Mutating a nanobody against a recombinase-like domain-containing protein

The target is a recombinase-like domain-containing protein from Alphaproteobacteria: MKKPFIPYNETHQTRCREPDPYENLIGDALEAAFARGATTLGGILPVLVERDIPAPDGGAWSEASLAAELARLAA

The starting nanobody, numbered sequentially like the target, is: QVQLQESGGGLVQAGDSLRLSCAASGRTSSRYGMGWFRQAPGKEREFVAASFFPDQYADSVKGRFTISRNNAKNTVYLQMNSLKPEDTAVYYCVAIEFVASAGSGTPEMNFYWGQGTQVTVSS

Structure prediction before any mutation:
């Protein structure tokens, strides 16, 4: 039994190819937040929760963990 | 501080194309997300596009606008094709910084805004 790749993967990167599903989920949530005028961490966080997007460690999002993850993905 | 300078706005006809540019200077790095918002007269500012991970677009512009970025020049571009009168607005460049405090500060998301460039699309 083989798994050529994992659909959800926290080892992300500067993409050499298309974005992985996790990056797409976060991007869609940001787009949705921006579309409704949210420009703060407190405004974005509920959108992630509504969409059932887990924090990287599998726990609940906080503003601190959200800021850290967005900074990592923006790099 | 980050300083943003937009260019490329103007008056065009419906169906035309325009390319906006925004150069970032001062404290710059690949750590900033960059993008565009717009504000039409009498309306709230709305999201247009962001070059982030992945590129994001408002539904109203998907397929017509393309964002791109030249990190060596700290410049983001918005290629606007098939322009419509509804695209008339002041277009603001934005740099988006995510501050993940490693111990001393509060986590924050900071938006740095340009002064805006007018795009007018006549029918």
């Amino acid at each position: 039994m083989k798994k050529p790749f994992i659909p959800y993967n926290e080892t992300h990167q500067t993409r050499c190819r298309e974005p992985d599903p996790y990056e797409n989920l976060i991007g869609d949530a940001l787009e949705a937040a921006f579309a409704r005028g949210a420009t703060t961490l407190g405004g974005i966080l509920p959108v992630l929760v509504e969409r059932d997007i887990p924090a990287p460690d599998g726990g609940a999002w906080s503003e601190a963990s959200l800021a850290a993850e967005l900074a990592r993905l923006a790099a | 501080q980050v300083q943003l300078q937009e260019s490329g706005g103007g008056l065009v006809q419906a169906g035309d194309s325009l390319r906006l540019s925004c150069a970032a200077s001062g404290r710059t790095s690949s750590r900033y997300g960059m993008g565009w918002f717009r504000q039409a007269p009498g309306k709230e500012r709305e999201f247009v596009a962001a070059s982030f991970f992945p590129d994001q677009y408002a539904d109203s512009v998907k397929g017509r606008f393309t964002i791109s970025r030249n990190n060596a020049k700290n410049t983001v571009y918005l290629q606007m094709n098939s322009l419509k009168p509804e695209d008339t607005a002041v277009y603001y460049c934005v740099a988006i910084e995510f501050v993940a405090s490693a111990g001393s500060g509060t986590p924050e998301m900071n938006f740095y805004w340009g002064q805006g460039t007018q795009v007018t699309v006549s029918s």

All structures and effects on binding here are computed rather than measured, and may be mistaken.

What does R31S, in the binder's CDR1, do? Predicted binding is unchanged, and the starting nanobody remains the working design. Arginine only grazes target A74 and serine only grazes target A75, so there seems to be little to gain or lose.

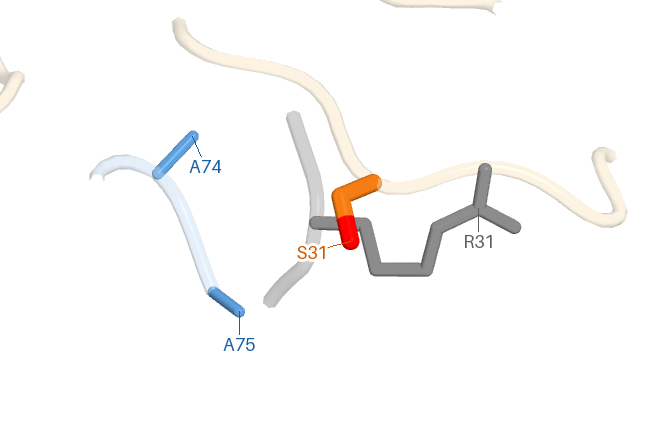
R31S near target A74 and A75, with the old side chain gray, the new one orange and target residues blue. The close-ups each come from a single predicted structure, whose polar contacts are dashed; the text goes by what most predictions agree on, which may be fewer bonds.

What follows from F53V in CDR2? Predicted affinity rises sharply, and the mutation is kept. Phenylalanine lies against target E23, whereas valine meets target P19 and L73 and forms a backbone-to-backbone hydrogen bond with L73. Binder F52, P54 and Q56 gain contacts with target L73, G27 and L30, respectively. A better-seated CDR2 apparently outweighs the contacts that binder F37 and F111 lose with target F34, and binder A100 with target A68.

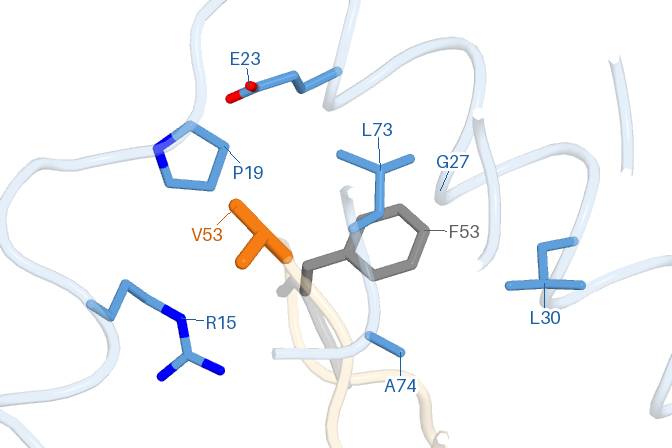
F53V among target P19, E23 and L73.

How does Q56L, in the same loop, fare? The modelled interface improves, and L56 joins the working design. Leucine gives up glutamine's hydrogen bond to the backbone of target E31, but still rests on G27, L30 and E31 and also reaches F34. This largely nonpolar face of the target helix probably suits a hydrophobic side chain.

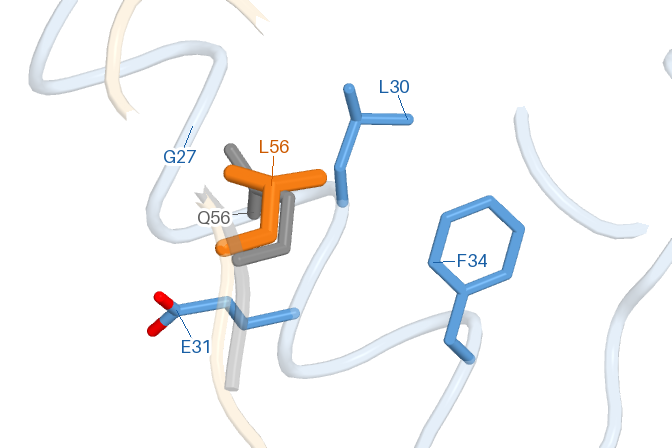
Q56L against target G27, L30, E31 and F34.

What happens when Y32D puts an acid in CDR1? Predicted binding is reduced, so Y32 stays. Either residue only brushes target A74. Elsewhere, binder V53 loses target P19, and binder M109 trades target F34 for T39, suggesting that the tyrosine helps indirectly by supporting neighbouring loops.

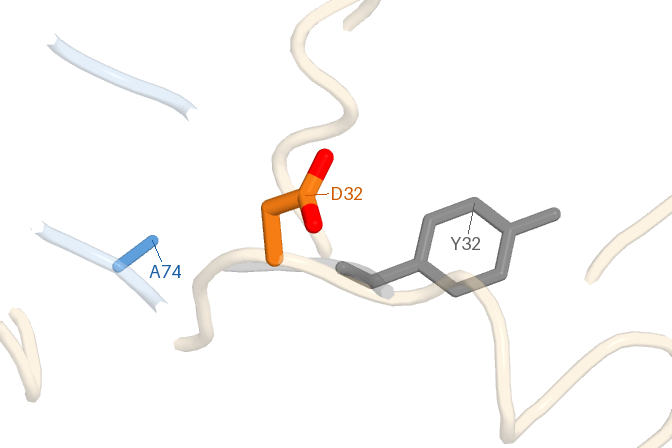
Y32D beside target A74.

Does P107S in CDR3 make a difference? It is predicted to be neutral and is not adopted. Proline touches target E63 and A64, while serine touches only E63, so the A64 contact appears dispensable.

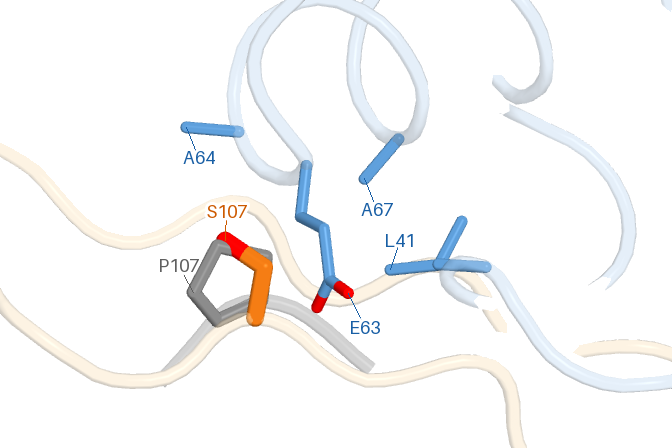
P107S near target E63 and A64.

What comes of exchanging one positive residue for another with R31K? Predicted affinity holds steady, and R31 stays. In the working design, arginine has a glancing contact with target A75; lysine has no lasting partner. This fits a position at the edge of the interface.

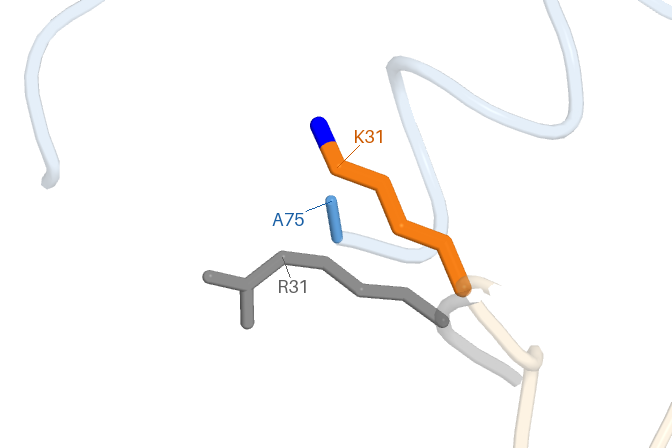
R31K beside target A75.

How does CDR2 respond to P54K? The modelled interface deteriorates, and proline is retained. P54 sits against target P19, N24 and G27. Lysine loses P19 but adds a hydrogen bond to N24 and a salt bridge to target D28. Meanwhile, binder V53 loses its P19 contact and its backbone bond to target L73, and binder F52 also leaves L73. The new polar bonds seem not to repay the disturbance to the loop.

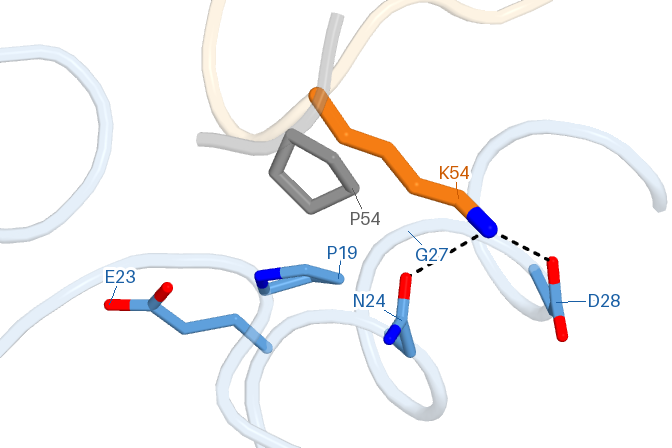
P54K among target P19, N24, G27 and D28.

What is the effect of F52L, which replaces a ring with a branched chain? Predicted affinity falls, and the mutation is dropped. Phenylalanine spans target L30, L73 and A74, but leucine reaches only A74. Both are hydrophobic, so the ring's size and shape probably matter for covering this patch.

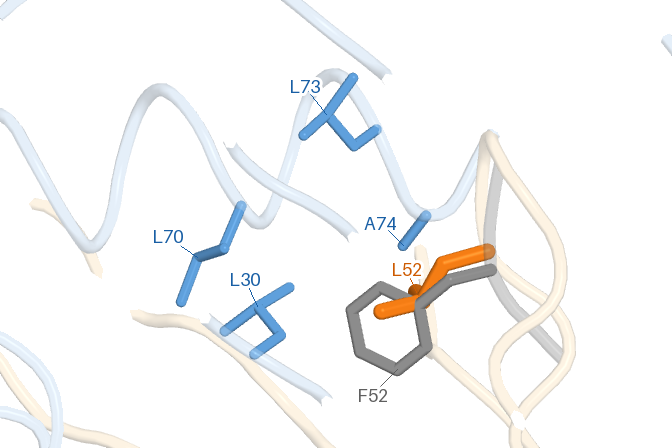
F52L facing target L30, L70, L73 and A74.

What if one round combines Y32E, Y57N, A100G and F111R? Predicted binding is greatly reduced, and none is kept. In the working design, Y32 skims target A74, the Y57 backbone bonds to target E31, A100 lies on target A67 and A68, and F111 meets target T39. The variant cannot be placed reliably on the target, so its contacts are unknown, and no single mutation can be blamed.

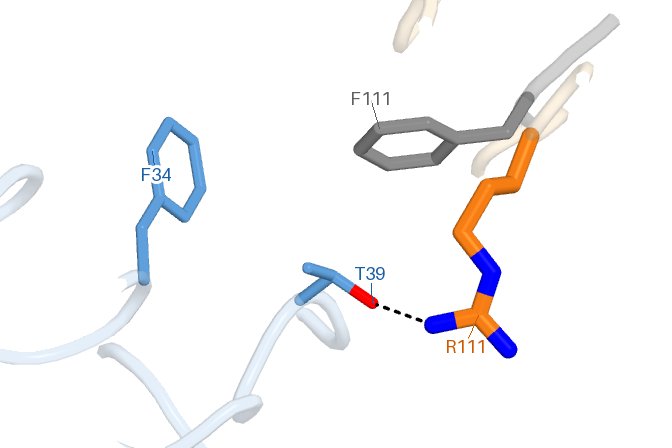
F111R, one of the combined mutations, with target F34 and T39.

Where does E108Y in CDR3 lead? Predicted binding is essentially unchanged, and the working design keeps E108. Glutamate and tyrosine alike hardly reach target L41, so the ring seems to find no useful surface. Binder M109 picks up target T39 without evident benefit.

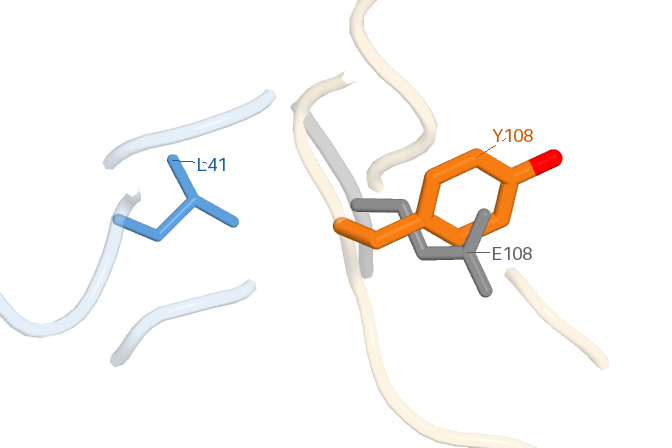
E108Y near target L41.

How do S51R, F52I, V53H and F98Y perform together? The set is predicted to be strongly deleterious and is discarded. R51, like serine, only grazes target A74, and I52 loses phenylalanine's contact with target L30. H53 keeps valine's contacts while adding target E18 and a hydrogen bond to target E23. Y98 keeps target L70 and A71 and adds A74. The loss of L30 echoes F52L, but this round cannot separate the causes.

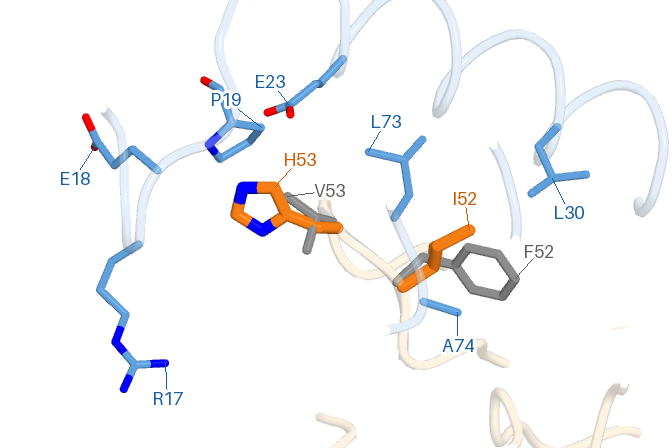
V53H and F52I with target E18, P19, E23, L30 and L73.

What about S51E on its own? Predicted affinity drops, so serine remains. Its faint contact with target A74 disappears, glutamate finds no stable partner, and binder F98 gains A74. These small shifts do not explain the result.

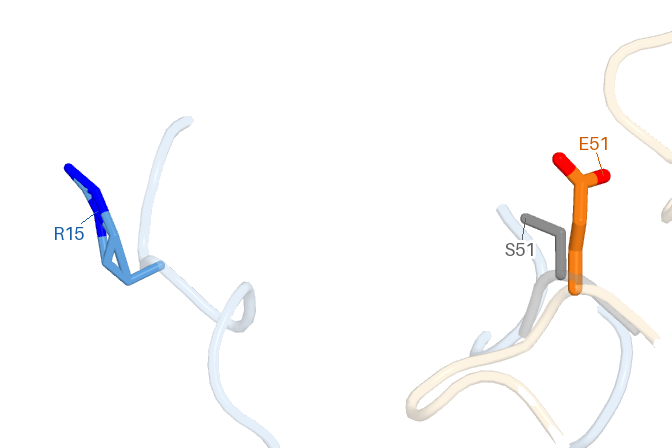
S51E near target R15.

What results from combining Y32T, L56F, P107S and F111Q? The modelled interface deteriorates severely, and the working design stands. No dependable arrangement emerges to show what becomes of the contacts of L56 with the target helix around L30, or of F111 with target T39. P107S is neutral alone, which points toward the other mutations without singling one out.

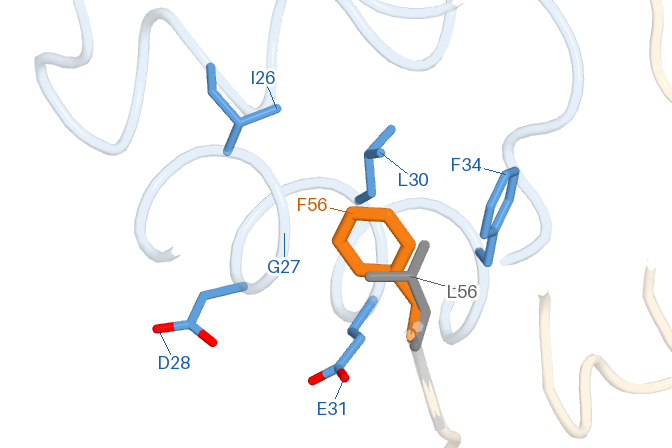
L56F, with the variant laid onto the working design's pose, beside target G27, L30, E31 and F34.

How does F111T alone affect the complex? Predicted binding is reduced, and F111 is retained. Phenylalanine rests against target T39, which threonine scarcely reaches, and binder M109 shifts from target F34 to T39. The large ring may both cover T39 and help hold M109 in place.

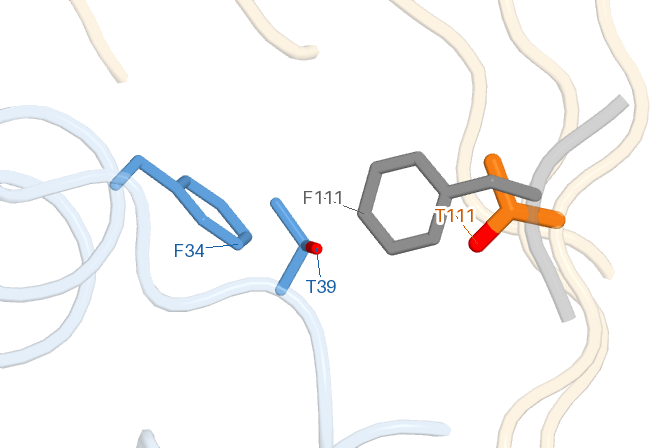
F111T beside target F34 and T39.

What does P107A bring? Predicted affinity stays level, and the mutation is set aside. Like serine, alanine holds on to target E63 and lets go of A64, suggesting that proline's rigidity is not needed here.

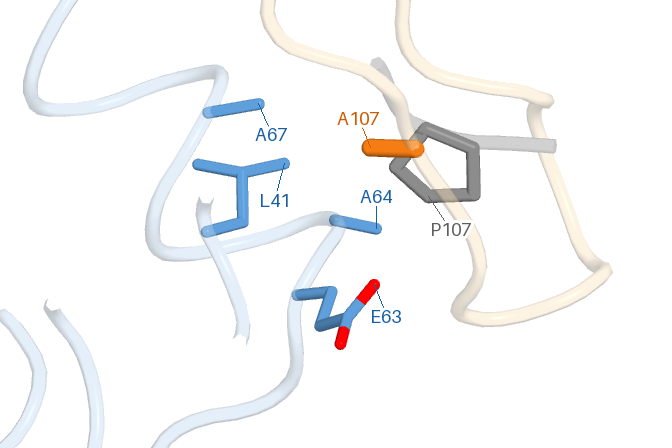
P107A near target E63 and A64.

What happens with Y57R, close to target E31? It is predicted to be deleterious, so tyrosine stays. Both residues bond to E31 through their backbone, and arginine forms no salt bridge despite the nearby acid. The contacts leave the decline unexplained.

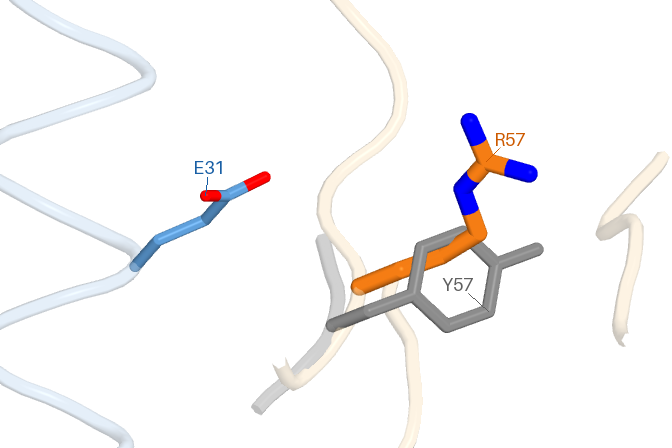
Y57R beside target E31.

How does P54I, a swap between nonpolar residues, turn out? Predicted affinity falls steeply, and P54 remains. Of proline's target partners, P19, N24 and G27, isoleucine keeps only G27. As with P54K, binder V53 loses target P19 and the backbone bond to target L73, while binder F52 loses L73. Similar damage from such different side chains suggests that proline sets the shape of the loop.

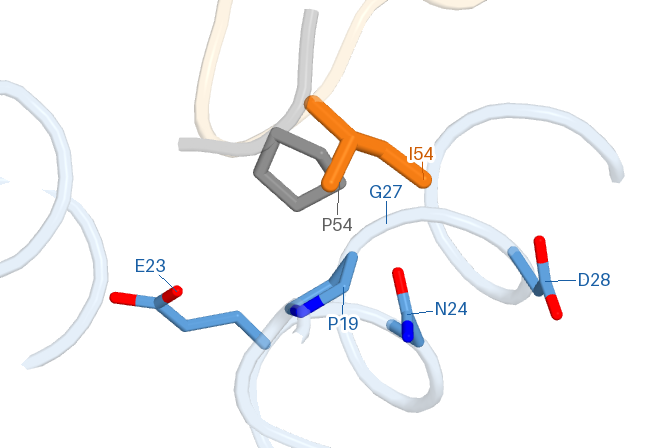
P54I among target P19, N24 and G27.

Does a positive charge from P107K alter anything? Predicted binding is about the same, and the working design is left as it is. Lysine loses proline's contacts with target E63 and A64 and makes no steady replacement, further evidence that this position contributes little.

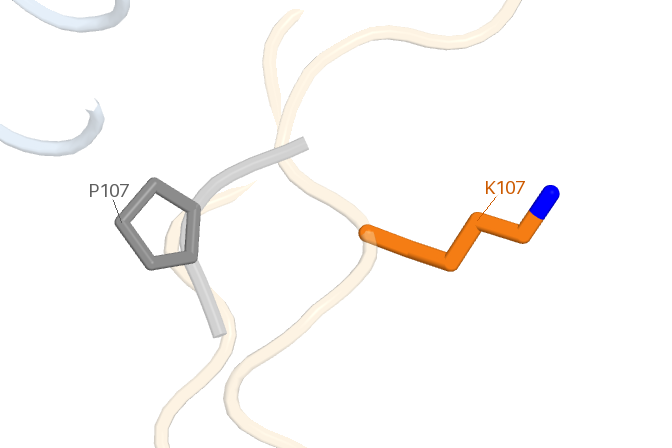
P107K, with the earlier binder laid onto the new pose and no target residue near enough to draw.

What do V53H, A102S, P107S and E108A do as a group? Predicted binding is improved, and all are carried forward. H53 keeps the contact with target P19 and the backbone bond to target L73. It trades valine's packing against L73 for target T14, and hydrogen-bonds to the backbones of target T14 and R17. Binder residue 102 still has no steady contact, S107 retains only target E63, and A108 brushes target A67 as well as L41. Binder F98 gains target A74. The histidine bonds are a plausible source of the gain, but V53H is never tested alone.

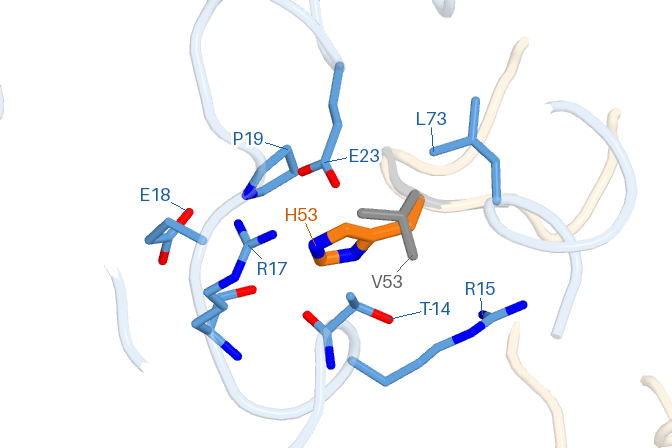
V53H with target T14, R17, P19 and L73.

The best design overall carries F53H, Q56L, A102S, P107S and E108A, and its predicted binding is greatly improved over the start: QVQLQESGGGLVQAGDSLRLSCAASGRTSSRYGMGWFRQAPGKEREFVAASFHPDLYADSVKGRFTISRNNAKNTVYLQMNSLKPEDTAVYYCVAIEFVASSGSGTSAMNFYWGQGTQVTVSS

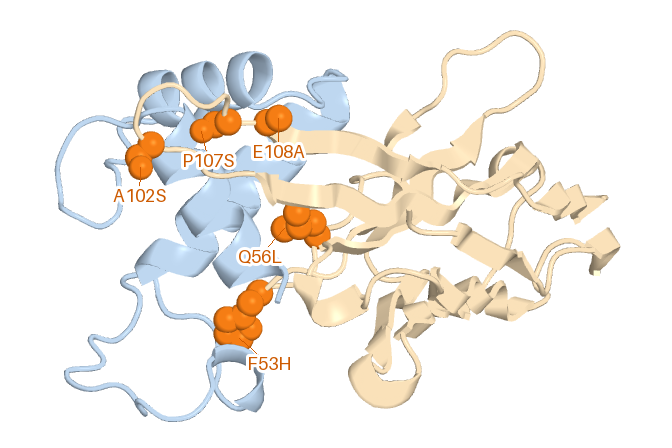
The final complex, with the target pale blue, the binder pale orange and side chains that differ from the start as orange spheres.

Against this target, the predictions favor a closely seated CDR2. They prefer phenylalanine at binder position 52, covering target L30, L70, L73 and A74, proline at 54, and leucine at 56, reaching target F34. Binder position 53 does best with valine or, in the final combination, histidine, both of which allow the backbone bond to target L73. In CDR3, they favor a large ring at 111 against target T39. Binder F98 and A100 lie along the target helix from A64 to A74, M109 covers target F34, T40, L41 and I44, and framework K62 pairs with target E31, though none of these is varied alone.

The predictions argue against replacing binder P54, shrinking F52 or F111, placing acids at 32 or 51, or putting arginine at 57. Binder positions 31, 107 and 108 tolerate the single mutations tried. Preserving the fit of CDR2 appears to count for more than adding a charge opposite an acidic target residue.